# Side-chain substitutions in a nanobody against a Chloroflexota oxidoreductase domain

A phenylalanine stood out from one helix of the target, offering its flat, nonpolar ring to a binder. Valine, isoleucine and alanine side chains lay nearby, and two lysines and an arginine brought positive charge to the site. The target was the Gfo/Idh/MocA-like oxidoreductase N-terminal domain-containing protein from a Chloroflexota bacterium, and the sequence used may cover just one domain.

Target sequence: MLNVVLIGVGAVSKSHISAWLKQENARVIGVADFFADRAEAAAKFLGAEKWSDDYRDLIDSDDVDAVDICVTEAAHVDVATDAENAGKHILVEKPISTTLQMLI

Starting nanobody (VHH): QVQLVETGGGLVQAGGSLRLSCATSGFSSNVWETGWYRQAPGKERELVASIDLFGGLNYADSVKGRFTISRDNAKNTISLEMNSLKPDDTAVYYCNIEDIDDEPDSNWGQGTQVTVSS

The predicted pose of the binder on its target:
Amino acid sequence: MLNVVLIGVGAVSKSHISAWLKQENARVIGVADFFADRAEAAAKFLGAEKWSDDYRDLIDSDDVDAVDICVTEAAHVDVATDAENAGKHILVEKPISTTLQMLI
Amino acid sequence: QVQLVETGGGLVQAGGSLRLSCATSGFSSNVWETGWYRQAPGKERELVASIDLFGGLNYADSVKGRFTISRDNAKNTISLEMNSLKPDDTAVYYCNIEDIDDEPDSNWGQGTQVTVSS
């Protein structure tokens, strides 16, 4: 079971969230968004246990395997750098079904 | 199949109010975004207000502070409260539902006419 943190729940995340709902081998355990109330709502929708307005609260946990980055380009490099430094796989833009096959 | 029925349009004086309602045959847990659009004669259909799955609201600049969108999942309805109406708000108003799975269907009703007289 691949444990995923989803970062960003704006329009870019629609296809990613759709893909995560269909996955049997992965689950979203945490959601981050700059707006905490959106992160909470998305976490409840996805069945994730945690949410935060700061992705750094979520990505360092030992139970996190991968980080799915759905933020704008301005924030993307910082998030990707932090996820790499935490030793996590990084997922961006593509439908997760294809990317998940590459990681497993 | 989702059916959309818009009601509540009519003729109103400038500065007046109307409440539009959109009855649907049903929402699913897969609804990504719901919204109200309008099309004035000779213009393209434009977004008026929307509410996404996570409660995010979006309003066209021209209606901010005057219009309020709401969604009642128990009654399967989407409402648009329109206050301080202006002649420029005259249009056919349509509700729409966008599915998270990106189903390739146009889910537009026949619309409801709103006419604001000066």

Every structure and outcome here came from a computer model, so these are plausible predictions that no experiment has checked. Residues are numbered sequentially along each chain, without an antibody numbering scheme.

The starting nanobody used all three of its binding loops. CDR1 supplied Trp32, CDR2 supplied Asp52, Leu53 and Phe54, and CDR3 supplied the stretch from Glu98 to Asp101. A script chose the substitutions, and each variant was compared with its parent, the best design up to that point.

Variant 1. Ile100Asp put a short, acidic side chain in CDR3, where isoleucine had rested against the target's Ile17, Ser18 and Phe45. The variant came out far behind in the prediction. The model could not place it reliably on the target, probably because a carboxylate is costly to pull out of water and offers little to a mostly nonpolar surface. The starting design remained the parent.

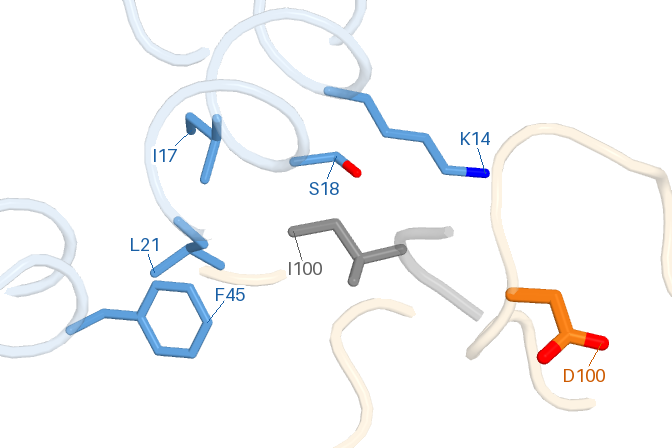
Ile100Asp laid onto the parent's pose, with the old side chain in gray, the new one in orange, and target residues Lys14, Ile17, Ser18, Leu21 and Phe45 in blue. Dashes in these pictures mark polar contacts in a single prediction; the text goes by what most predictions agree on, which may be fewer bonds.

Variant 2. Ser29Gly and Thr34Ser shortened two CDR1 residues. Ser29 had only grazed the target's Phe45, and Thr34 had made no consistent contact. This pair came out ahead in the prediction and was carried forward. Neither new residue held a contact with the target, but the binder's Asn30 now lay against Phe45. Glycine's flexible backbone may have let the loop settle differently, although neither substitution was tested alone.

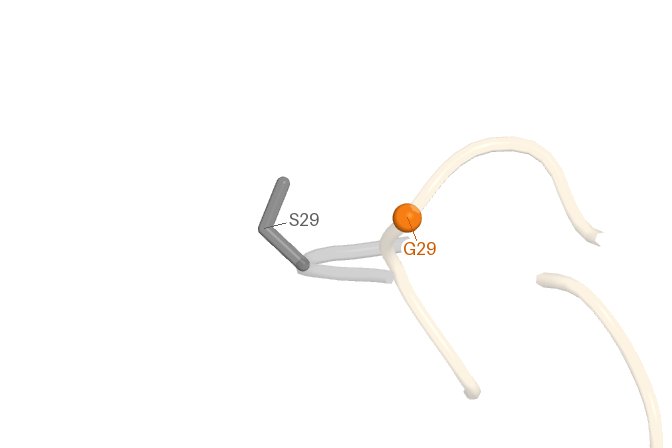
Ser29Gly, with no target residue near enough to be drawn.

Variant 3. Ser106Ile placed a branched, nonpolar side chain at a CDR3 position that had no lasting contact with the target. The prediction put it ahead, and it became the parent. Ile106 also stayed off the target, while the binder's Asp102 exchanged a backbone hydrogen bond to the target's Lys14 for a salt bridge with it. The benefit may therefore have been indirect, arising from the shape of the loop.

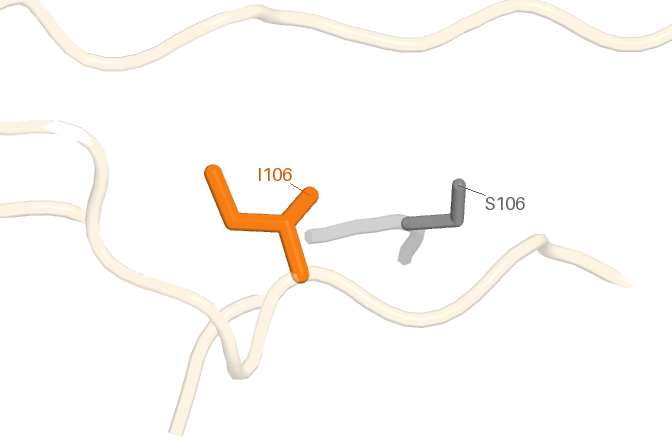
Ser106Ile, with the earlier binder laid onto the variant's pose and no target residue close enough to show.

Variant 4. Trp32Glu replaced the large CDR1 ring system that had leaned on the target's Lys14 and Ile17. It fell far behind the parent in the prediction, and no dependable binding arrangement emerged. An acid near a lysine can look attractive, but much of a lysine side chain is hydrocarbon. Tryptophan probably covered that stalk and the neighboring isoleucine in a way glutamate could not.

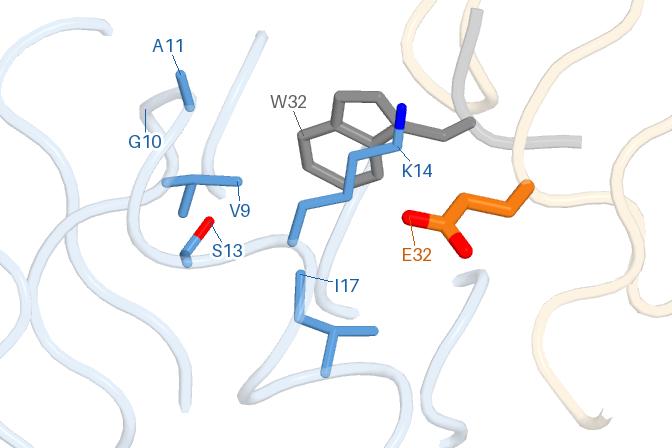
Trp32Glu beside target residues Val9, Gly10, Ala11, Ser13, Lys14 and Ile17.

Variant 5. Asp99Glu lengthened an acidic CDR3 residue that had formed a backbone hydrogen bond with the target's Lys14. The variant finished about level in the prediction, so the parent was kept. Glu99 only brushed Lys14, and the binder's Asp102 lost its salt bridge to that lysine. The contacts did not explain why these losses cost so little.

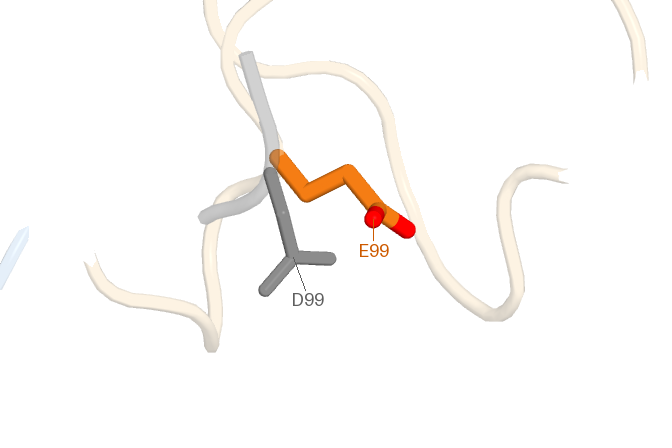
Asp99Glu, with no target residue within drawing distance.

Variant 6. Leu53Ile moved the branch point of a CDR2 side chain that had sat against the target's Phe45. This one came out behind in the prediction. Ile53 still met Phe45, and the binder gained contacts from Trp32 to Phe45 and from Ile100 to Lys14 and Phe45. However, its Phe54 lost touch with the target's Ile17 and Phe45, and its Asp52 lost a salt bridge to Arg38. Branching closer to the backbone may have shifted CDR2 at a cost the added contacts did not repay.

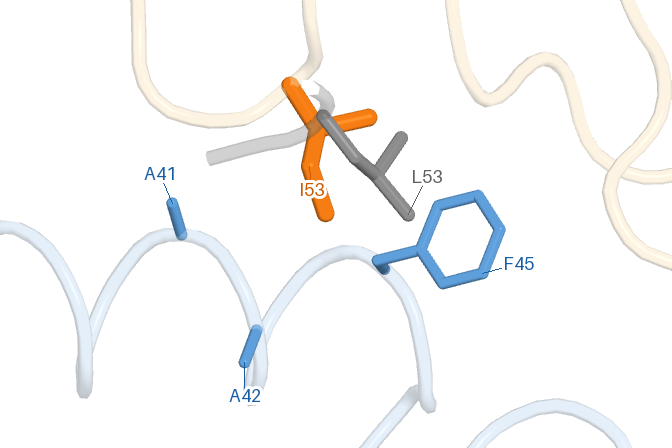
Leu53Ile near the target's Ala41, Ala42 and Phe45.

Variant 7. Phe54Tyr added a hydroxyl to the CDR2 ring that had nestled among the target's Val9, Ile17, Ala41, Ala42 and Phe45. The prediction placed it far behind. Tyrosine kept these neighbors except for Ile17, while the binder also lost Asn30's contact with Phe45 and Asp52's salt bridge with Arg38. The nonpolar pocket probably had neither room nor a good partner for the hydroxyl, forcing the ring to sit differently.

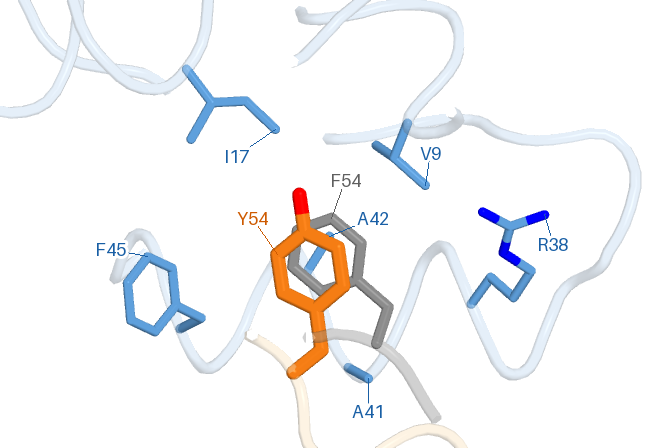
Phe54Tyr among target residues Val9, Ile17, Arg38, Ala41, Ala42 and Phe45.

Variant 8. Trp32Asp and Asp101Lys changed CDR1 and CDR3 together. Trp32 had covered the target's Lys14 and Ile17, while Asp101 had made a hydrogen bond to Ser18 and a salt bridge to Lys22. The combination came out far behind in the prediction, with no trustworthy placement on the target. Losing the aromatic surface and bringing a positive charge toward Lys22 could both have hurt, but their shares could not be separated.

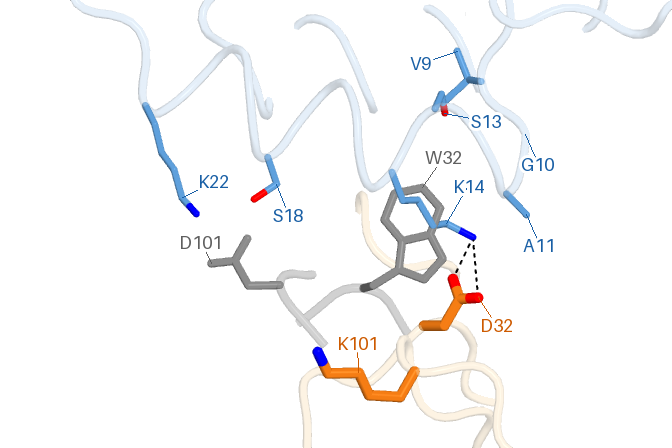
Trp32Asp and Asp101Lys with target residues including Val9, Lys14, Ser18 and Lys22.

Variant 9. Asp52Asn neutralized the CDR2 residue that had paired with the target's Arg38, while keeping nearly the same shape. It ended up behind the parent in the prediction. The salt bridge was gone, and Asn52 made only glancing contact with the target's Val9. The short amide apparently gained too little to make up for the lost charge pair.

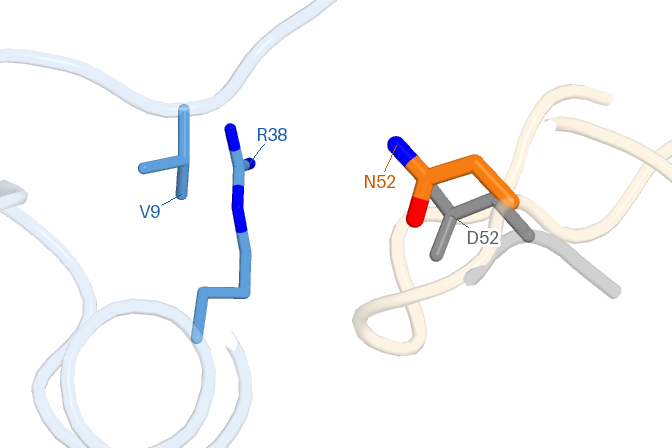
Asp52Asn next to the target's Val9 and Arg38.

Variant 10. Phe54His and Glu98Leu made one position more polar and another less so. Phe54 had filled the target's pocket around Val9, Ile17 and Phe45, and Glu98 in CDR3 had lain along Lys14 and formed a salt bridge with it. In the prediction, the pair landed far behind. The model found no convincing complex. Histidine may have suited the nonpolar pocket poorly, and leucine could not pair with lysine's charge, so either or both could have been responsible.

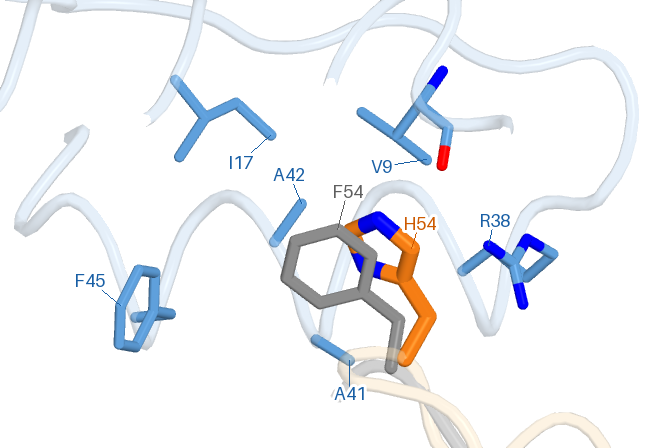
Phe54His laid onto the parent's pose, with target residues Val9, Ile17, Arg38, Ala41, Ala42 and Phe45.

Variant 11. Ile100Thr introduced a smaller, more polar branched residue where the parent's isoleucine touched the target's Ile17 and Ser18. The variant came out far behind in the prediction. Thr100 made a backbone hydrogen bond to Ser18 but gave up the earlier packing. Together with Ile100Asp, this suggested that the position needed nonpolar bulk, for which a hydrogen bond was a poor replacement.

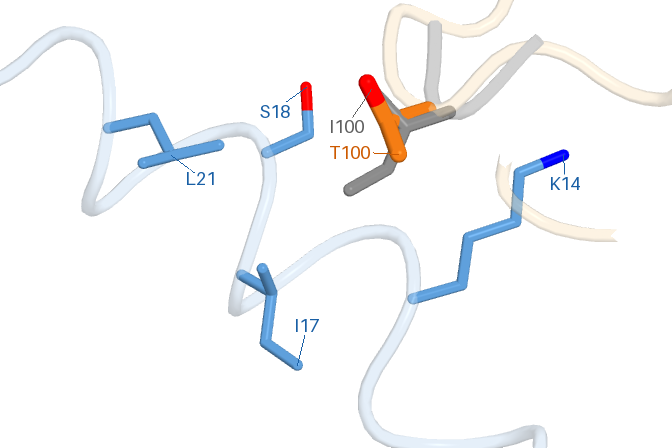
Ile100Thr beside the target's Lys14, Ile17, Ser18 and Leu21.

Variant 12. Asp52Gln put a longer, neutral amide in place of the acid that had paired with the target's Arg38. The prediction left it roughly even with the parent, which was retained. Gln52 lacked the salt bridge but lightly touched the target's Val9, Gly10 and Ala11, and the binder's Trp32 gained contact with Gly10. Glutamine's extra reach may have provided compensation that asparagine could not, so the charge pair appeared replaceable.

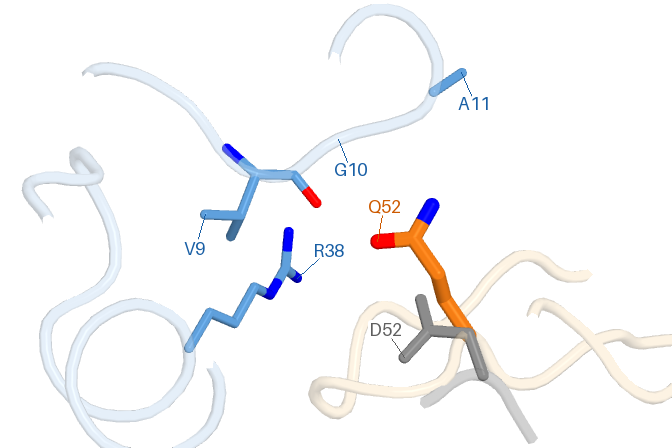
Asp52Gln with target residues Val9, Gly10, Ala11 and Arg38.

Variant 13. Phe54Leu substituted a smaller hydrophobic side chain for the ring held among the target's Val9, Ile17, Ala41, Ala42 and Phe45. It dropped far behind in the prediction, and its position on the target was uncertain. Being nonpolar was apparently not enough. Alongside the tyrosine result, this pointed to a pocket matched to phenylalanine's size and flat shape as well as its chemistry.

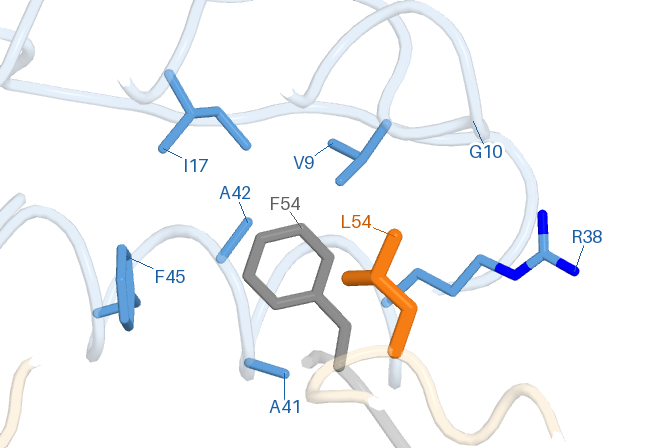
Phe54Leu among target residues including Val9, Ile17, Ala41, Ala42 and Phe45.

Variant 14. Glu98Gly and Asp101Ser removed two acids from CDR3. Glu98 had paired with the target's Lys14, and Asp101 had engaged Ser18 and Lys22. Together they came out far behind in the prediction, leaving no reliable model of the complex. Weaker charge complementarity was a likely cause, and glycine may also have loosened the loop. The effect could not be assigned to either substitution alone.

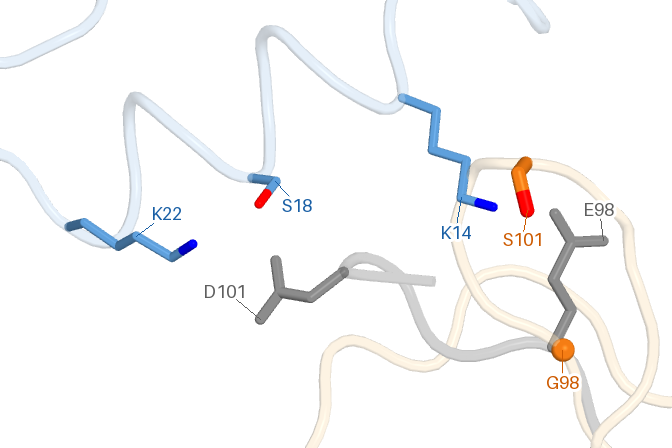
Glu98Gly and Asp101Ser laid onto the parent's pose, near the target's Lys14, Ser18 and Lys22.

Variant 15. Asn30Ile swapped an amide for a hydrocarbon side chain at the CDR1 position that had been resting on the target's Phe45. It came out ahead in the prediction and became the parent. Ile30 kept that contact and probably gave the aromatic ring a more compatible neighbor. The gain came even though the binder lost Asp99's backbone hydrogen bond to Lys14 and Ile100's contact with Ile17.

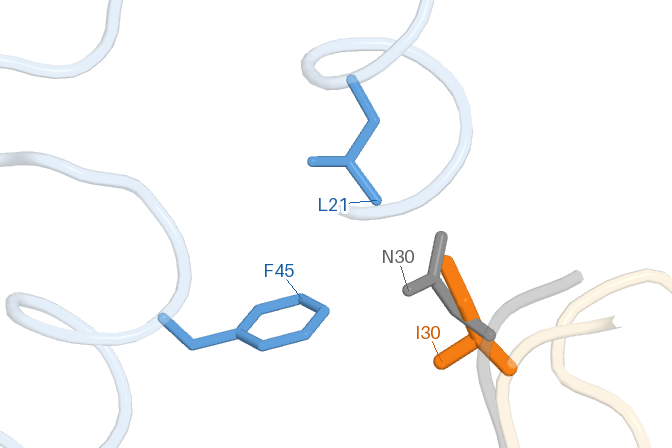
Asn30Ile next to the target's Leu21 and Phe45.

Variant 16. Trp32Ile put a compact nonpolar residue where tryptophan had spanned the target's Lys14 and Ile17. The prediction put this variant far behind, and the parent stood. The model could not settle on a bound arrangement. Since isoleucine fared badly just as glutamate had, the position probably depended on tryptophan's broad, flat surface.

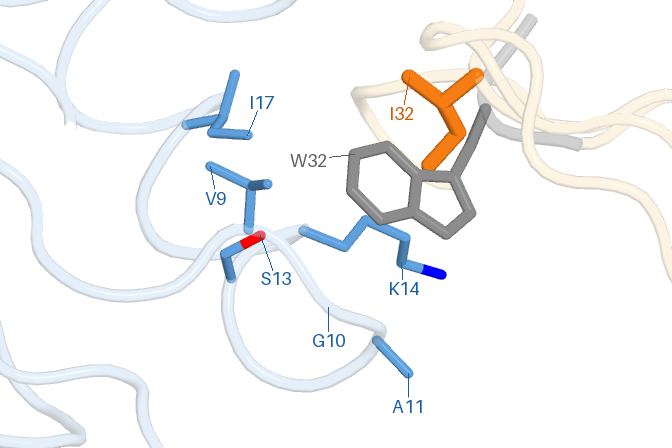
Trp32Ile beside target residues Val9, Gly10, Ala11, Ser13, Lys14 and Ile17.

The best design overall was variant 15, which carried Ser29Gly, Asn30Ile, Thr34Ser and Ser106Ile. It came out far ahead of the starting nanobody in the prediction, although confidence in its modelled interface was only moderate.

Final sequence: QVQLVETGGGLVQAGGSLRLSCATSGFSGIVWESGWYRQAPGKERELVASIDLFGGLNYADSVKGRFTISRDNAKNTISLEMNSLKPDDTAVYYCNIEDIDDEPDINWGQGTQVTVSS

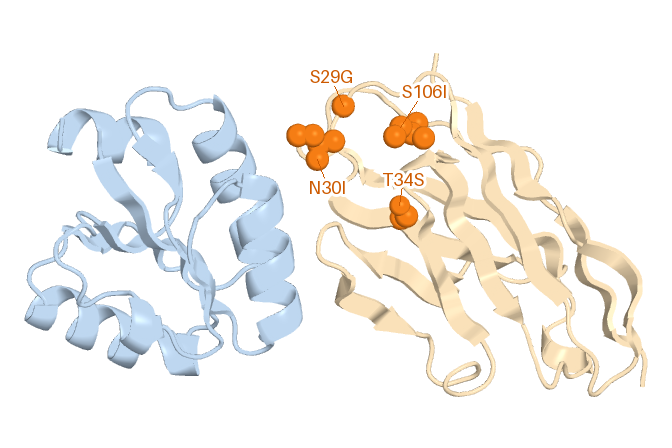
The whole final complex, with the target in pale blue, the binder in pale orange, and side chains that differ from the start as orange spheres.

Against this target, the predictions favored an interface built on two aromatic binder residues: Phe54 in the pocket formed by the target's Val9, Ile17, Ala41, Ala42 and Phe45, and Trp32 across its Lys14 and Ile17. Around them, they favored nonpolar side chains of particular shapes, with the binder's Ile30 and Leu53 on Phe45 and its Ile100 against Ser18. Loop positions with no steady target contact also seemed able to help, perhaps by positioning their neighbors.

For the site's positive charges, the favored design offered acids. The binder's Glu98 and Asp102 met Lys14, and its Asp101 met Lys22, though Glu98 and Asp101 were only ever changed alongside another residue. Binder position 52 accepted either aspartate, paired with Arg38, or the longer glutamine, but did less well with asparagine. Above all, the predictions argued against shrinking either aromatic residue, adding polarity at binder positions 54 or 100, and removing the acids at 98 and 101 together.